Nanobody variants against a Thiothrix Hpt domain-containing protein

The surface this nanobody covered on its target, an Hpt domain-containing protein from Thiothrix, consisted of two helical stretches and an acidic loop at the end of the chain.

Target sequence: MFTTLTEMLGKEAAQRFLTVAQTQLQQYQYDLQAGLQQQDWHTAAIIAHKLSATAHLYDSSTLPDLLALISSQNTEVLQQANFIDKLNQEFQQITSNIYLFIDDYP

Starting nanobody: EVQLVESGGGLVQPGGSLTLSCAASGFTFGVVMDAWYRQAPGKKRELVAAIFLGDFKRYMDSVKGRFTISRDNAKNSVYLQMNSLRAEDTAVYYCARRLPENLRKRSWGQGTLVTVSS

Predicted structure:
Amino acid sequence: MFTTLTEMLGKEAAQRFLTVAQTQLQQYQYDLQAGLQQQDWHTAAIIAHKLSATAHLYDSSTLPDLLALISSQNTEVLQQANFIDKLNQEFQQITSNIYLFIDDYP
Amino acid sequence: EVQLVESGGGLVQPGGSLTLSCAASGFTFGVVMDAWYRQAPGKKRELVAAIFLGDFKRYMDSVKGRFTISRDNAKNSVYLQMNSLRAEDTAVYYCARRLPENLRKRSWGQGTLVTVSS
Repeated sequence: MFTTLTEMLGKEAAQRFLTVAQTQLQQYQYDLQAGLQQQDWHTAAIIAHKLSATAHLYDSSTLPDLLALISSQNTEVLQQANFIDKLNQEFQQITSNIYLFIDDYP
Repeated sequence: EVQLVESGGGLVQPGGSLTLSCAASGFTFGVVMDAWYRQAPGKKRELVAAIFLGDFKRYMDSVKGRFTISRDNAKNSVYLQMNSLRAEDTAVYYCARRLPENLRKRSWGQGTLVTVSS
């Protein structure tokens, strides 16, 4: 998958990019979860805004929408019990796709 | 360094069940992915099922609803429950593990043969 990155960089370079990006995505996921759990809406919004700049590269139609809710500080939605679960599920989906894409085994 | 040993393969009739086990040995830390692959004669090795950090699971379409991947961290083991087996499931099944030290390389087991035949 990752058609946009592959067209931009070629497959080998896209794999190297995603290998590095995967570590950054895990840090984003952790920091967003922590901010949302502490109801630190301002910090979470800053992190979401930063990640939004590259979210389209991760082959997810859902992640940009979730980040927009955080960056706009839509606290009614952000406080719903299932919001953090939805966010984590999307990160897990993206991360699993990255691991399968960067695999050296043909 | 980790070593993986598969077991539980054998001969089974169509519609039958098998449980594959993969025991990991050696010290391992921060496992990123455990997976089962299979290779039928004359075909490429293909992903069957994977389990990631946080118990997030992925399956190939043809085994969804029939196979279940699981792990037991205390025993450092990964399992594949295979139900409703079909002739096309006949293959050598391999366990694979990916560690954070090299996200692009996997450790492989030696494989266990599963034969589904009348």

Structures and outcomes alike were computed, so each mutation's effect was inferred rather than measured. Numbering is sequential along each chain and follows no antibody scheme.

At the start, the binder's CDR2 lay along the target helix from Gln92 to Leu100. CDR3 reached the target's Gln15, Thr19 and Tyr99, along with Asp103, Asp104 and Tyr105 in the loop. Each round was made on the running best, initially this design.

1. The variant with serine in place of Gly54, modelled in complex with the target, was seemingly a weaker binder. This CDR2 glycine had made no consistent contact, yet the variant could not be placed reliably on the target. Contacts don't explain that, though the loop may have needed a backbone shape that glycine adopts easily.

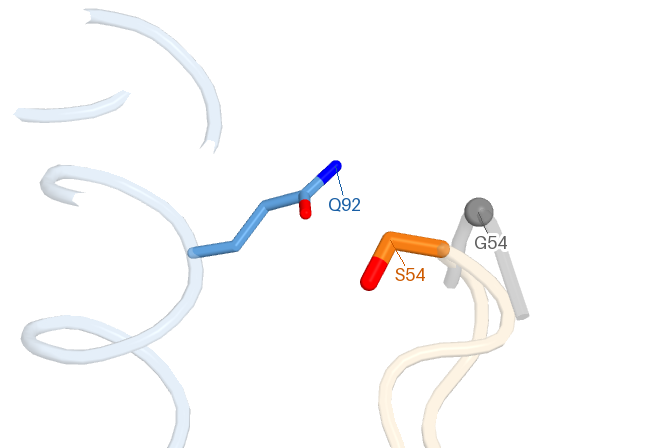
Serine in place of binder Gly54 near target Gln92, with the old residue gray, the new one orange and the target blue. Each close-up shows one of several predicted models, with close polar atoms joined by dashes; a bond that most other predictions lack is treated as absent in the text.

2. Here's my read on phenylalanine in place of Met33: probably a large loss in predicted affinity. The CDR1 methionine had only grazed the target's Leu100, and with phenylalanine no convincing complex emerged. A rigid ring may not have fitted where a flexible chain did.

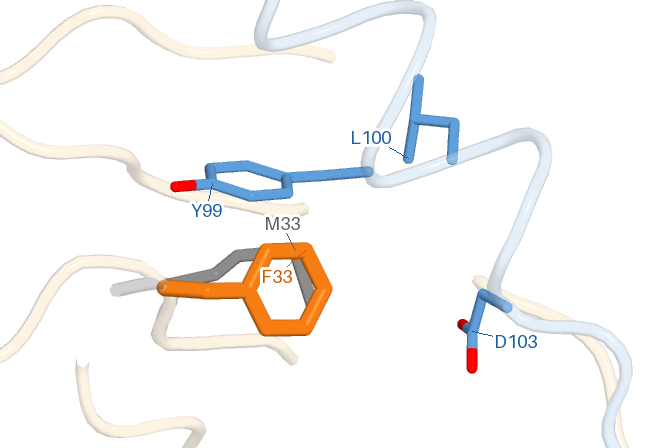
Phenylalanine in place of binder Met33, with target Tyr99, Leu100 and Asp103.

3. With glutamine in place of Leu103 and lysine in place of Arg104, we'd expect binding to be weaker than the running best's. In CDR3, the leucine had rested against target Thr19 and Tyr99, while the arginine had hydrogen-bonded to Gln15 and formed a salt bridge with Asp104. The variant's placement was uncertain, and this round couldn't separate the two mutations.

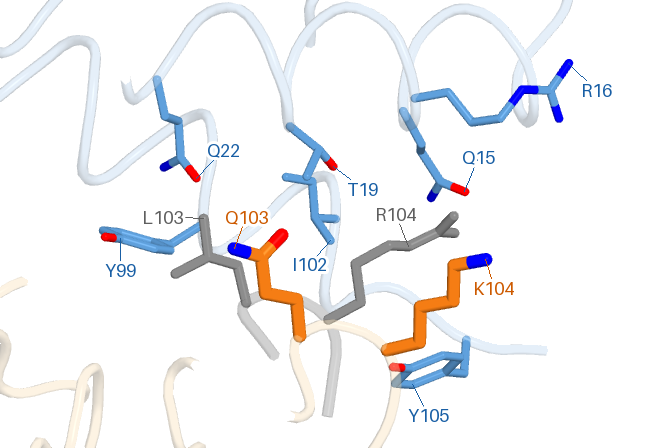
Glutamine and lysine in place of binder Leu103 and Arg104, with target Gln15, Thr19, Tyr99 and Ile102.

4. The binder carrying threonine in place of Arg106 was predicted to outperform the running best. The CDR3 arginine had lain against target Asp103 and Tyr105, forming a salt bridge with the aspartate. Threonine made a hydrogen bond to Asp103 instead, so a short polar group apparently suited this spot despite the acid next to it. The mutation was carried forward.

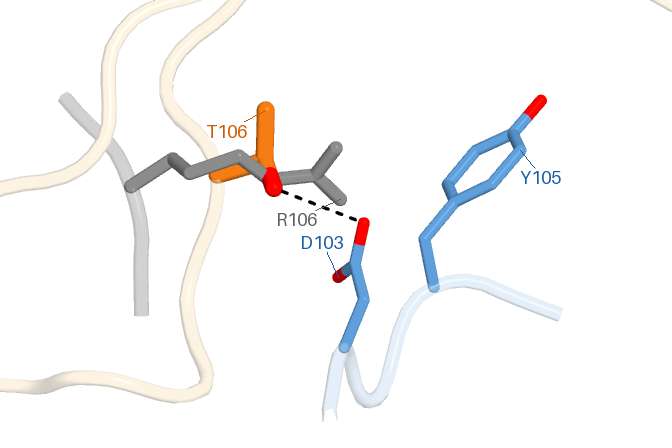
Threonine in place of binder Arg106, with target Asp103 and Tyr105.

5. Modelled with the target, the variant with histidine in place of Arg58 seemed a much weaker binder. The CDR2 arginine had hydrogen-bonded to Ser96 and Asn97 on the target helix. Histidine gave no dependable binding arrangement, perhaps because its short side chain could not reach those partners.

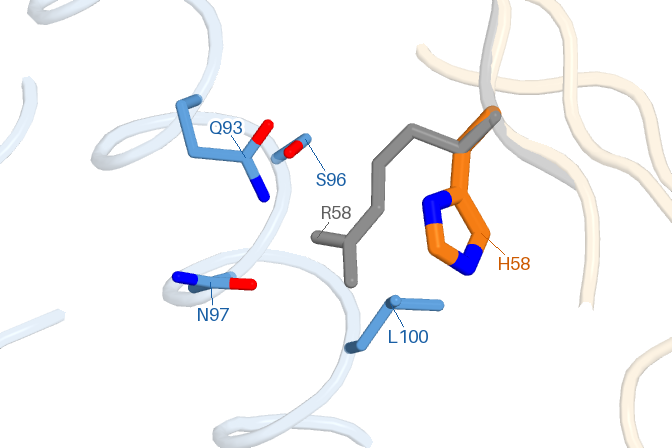
Histidine in place of binder Arg58, laid onto the earlier design's pose, with target Ser96 and Asn97.

6. My read on proline in place of Leu53: probably a gain in predicted affinity. Leucine had no lasting contact from this CDR2 position, whereas proline brushed the target's Gln92 and Tyr99. Such light contact is a thin explanation, and proline may also have steadied the loop by restricting its backbone. It joined Thr106 in the running best.

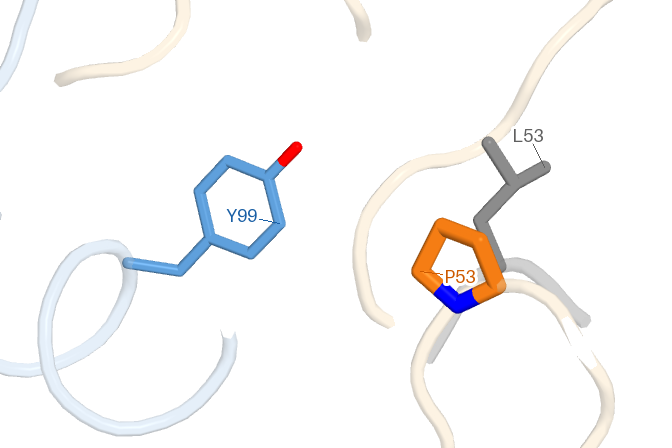
Proline in place of binder Leu53, with target Tyr99.

7. For lysine in place of Arg104 alone, we'd expect weaker binding than the running best's. The arginine had hydrogen-bonded to target Gln15 and the Ile102 backbone, and paired with the charge of Asp104. Lysine only skimmed those residues. Positive charge was apparently no substitute for arginine's broad, flat end group.

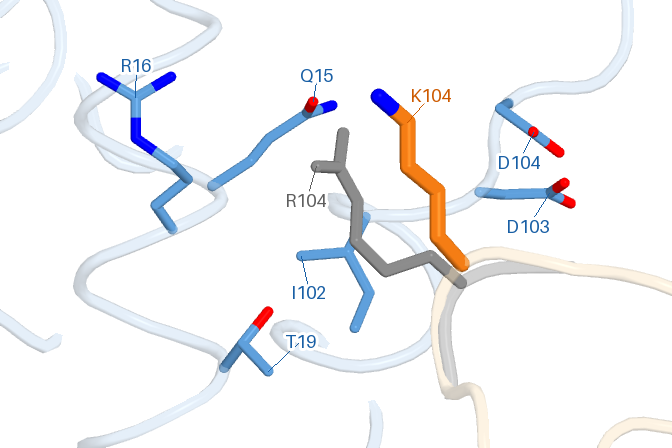
Lysine in place of binder Arg104, with target Gln15, Ile102 and Asp104.

8. The binder carrying tyrosine in place of Arg58 fell far short of the running best in predicted binding. Where arginine had bonded to target Ser96 and Asn97, no trustworthy interface remained to inspect. Tyrosine can donate a hydrogen bond, but like histidine it holds its donor on a stiff ring, which may have been the difficulty.

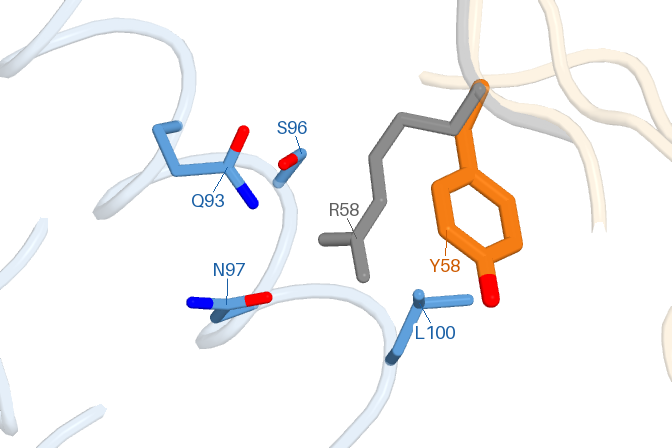
Tyrosine in place of binder Arg58, laid onto the earlier design's pose, with target Ser96 and Asn97.

9. The variant with phenylalanine in place of Arg104 was, as modelled, seemingly no different as a binder. The ring traded arginine's polar bonds for packing against target Gln15, Arg16 and Ile102. Binder Leu103 gained contact with Thr19 and Ile102, while binder Arg98 and Thr106 lost their bonds to Asp103. Packing may have offset the polar losses. The running best kept arginine.

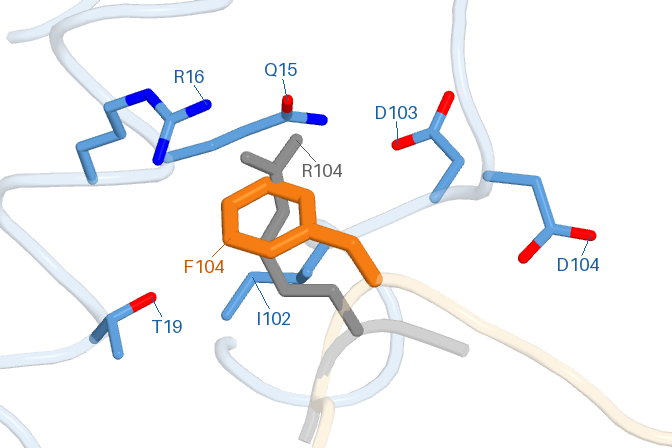
Phenylalanine in place of binder Arg104, with target Gln15, Arg16 and Ile102.

10. Here's how I read phenylalanine in place of Arg98: probably a large drop in computed affinity. This CDR3 arginine had hydrogen-bonded to the backbone of target Tyr99 and formed a salt bridge with Asp103. Phenylalanine can do neither, which may be why the variant found no settled position on the target.

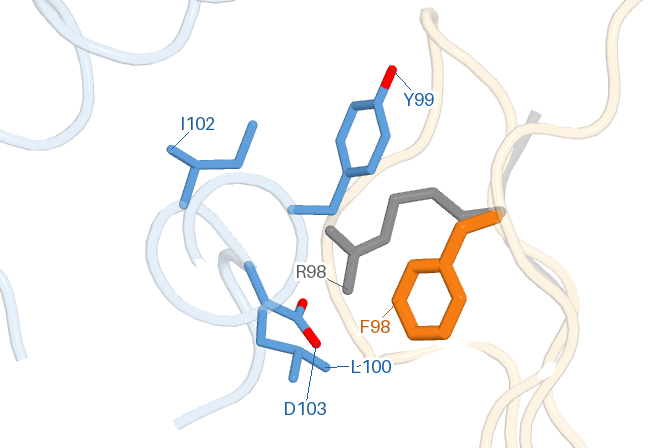
Phenylalanine in place of binder Arg98, laid onto the earlier design's pose, with target Tyr99 and Asp103.

11. With leucine in place of Arg98, we'd expect binding to be far weaker than the running best's. Leucine also lacked the means to bond with the target's Tyr99 backbone or Asp103, and the complex was again poorly defined. Since a smaller nonpolar residue fared like the ring, lost polarity seemed a likelier cause than bulk.

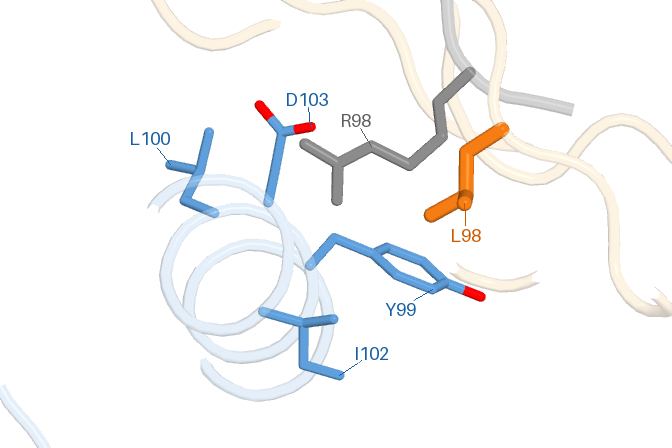
Leucine in place of binder Arg98, with target Tyr99, Leu100, Ile102 and Asp103.

12. The binder carrying isoleucine in place of Lys57 and lysine in place of Arg98 outperformed the running best in predicted binding. Position 57, in CDR2, had no regular target contact before or after. Lys98 hydrogen-bonded to the backbone of target Ile102, replacing arginine's links to Tyr99 and Asp103. Binder Pro53 settled against Tyr99 and binder Leu103 against Ile102, while the binder's Arg104 lost hydrogen bonds to the loop backbone and its Trp108 left target Tyr105. Both mutations were carried forward, and neither can be credited alone.

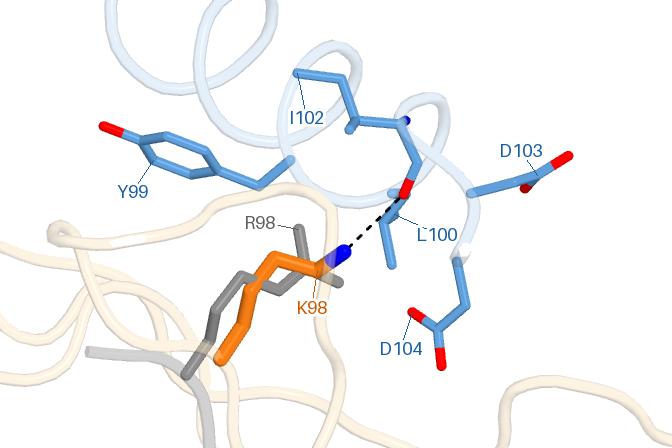
Lysine in place of binder Arg98, with target Tyr99, Ile102 and Asp103.

13. In the modelled complex, the variant with lysine in place of Arg58 seemed to bind about as well as the running best. Lysine kept the hydrogen bonds to target Ser96 and Asn97 and also pressed against Ser96, although binder Pro53 lost its packing with Tyr99. A long, flexible, positive donor apparently served where the rings had not. Arg58 stayed.

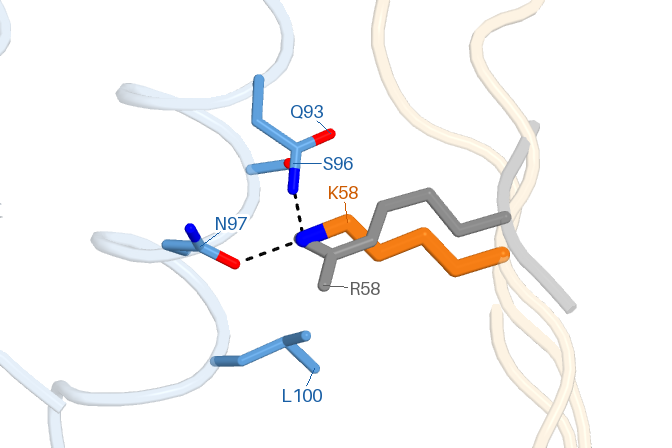
Lysine in place of binder Arg58, with target Gln93, Ser96, Asn97 and Leu100.

14. My read on histidine in place of Phe52: probably a large loss in predicted affinity. The CDR2 phenylalanine had covered target Ser96, Tyr99 and Leu100, and the variant had no clear way of sitting on the target. A smaller, more polar ring was presumably a poor match for this largely hydrophobic patch.

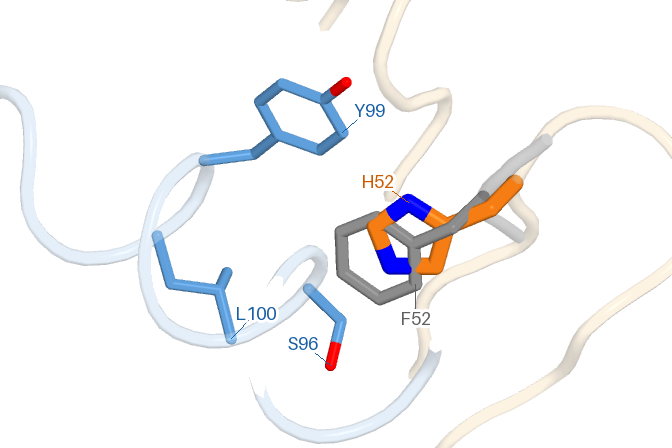
Histidine in place of binder Phe52, laid onto the earlier design's pose, with target Ser96, Tyr99 and Leu100.

15. For leucine in place of Val32, we'd expect weaker binding than the running best's. Both side chains leaned on target Tyr99 from CDR1. The variant even added contact between binder Lys98 and that tyrosine, plus a backbone hydrogen bond between binder Arg104 and target Asp104, so the contacts don't account for the result.

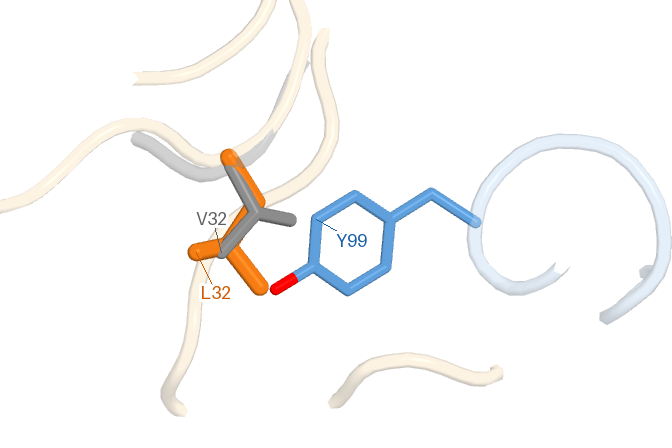
Leucine in place of binder Val32, with target Tyr99.

16. The binder carrying methionine in place of Phe52 and serine in place of Phe56 was predicted to underperform the running best by a wide margin. Phe52 had lain over target Ser96, Tyr99 and Leu100, and Phe56 along Gln92, Gln93 and Ser96. Without these CDR2 rings, no reliable complex was found. Lost packing was a plausible cause, though each mutation's share was unknown.

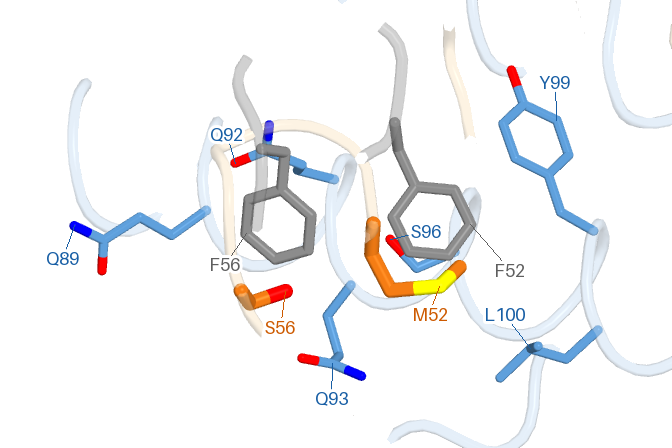
Methionine and serine in place of binder Phe52 and Phe56, with target Gln92, Gln93, Ser96, Tyr99 and Leu100.

The best design overall came from round 12 and carried Pro53, Ile57, Lys98 and Thr106. It was predicted to bind far better than the start, with a confidently modelled interface.

Final sequence: EVQLVESGGGLVQPGGSLTLSCAASGFTFGVVMDAWYRQAPGKKRELVAAIFPGDFIRYMDSVKGRFTISRDNAKNSVYLQMNSLRAEDTAVYYCARKLPENLRKTSWGQGTLVTVSS

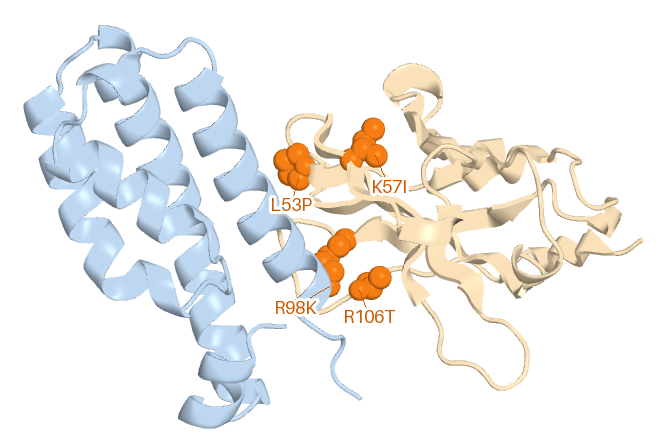
The whole final complex, with the target pale blue, the binder pale orange and the side chains that differ from the start as orange spheres.

On the target's helices, the predictions favored hydrophobic cover around Tyr99 and Leu100. The binder supplied it through Val32, framework Leu47, Phe52, Pro53 and Leu103, with Phe56 extending the cover toward target Gln92 and Gln93. Beside that patch, binder position 58 did best with arginine or lysine reaching target Ser96 and Asn97.

At the target's acidic loop, the predictions favored different chemistry at each binder position. Position 98 suited a flexible, positive hydrogen-bond donor, while 106 did better with a small, neutral threonine, which in the final model bonded to target Asp104. Position 104 accepted arginine or phenylalanine over lysine, suggesting that a flat group mattered more than charge. In the final model, that arginine lay against target Ile102 and Tyr105 and formed a salt bridge with Glu12.

The binder changes to avoid, by these predictions, were rings at 58, nonpolar residues at 98, histidine at 52 and removing both CDR2 phenylalanines together. The larger residues tried at 32, 33 and 54 were also disfavored, even though the last two positions had little or no contact with the target.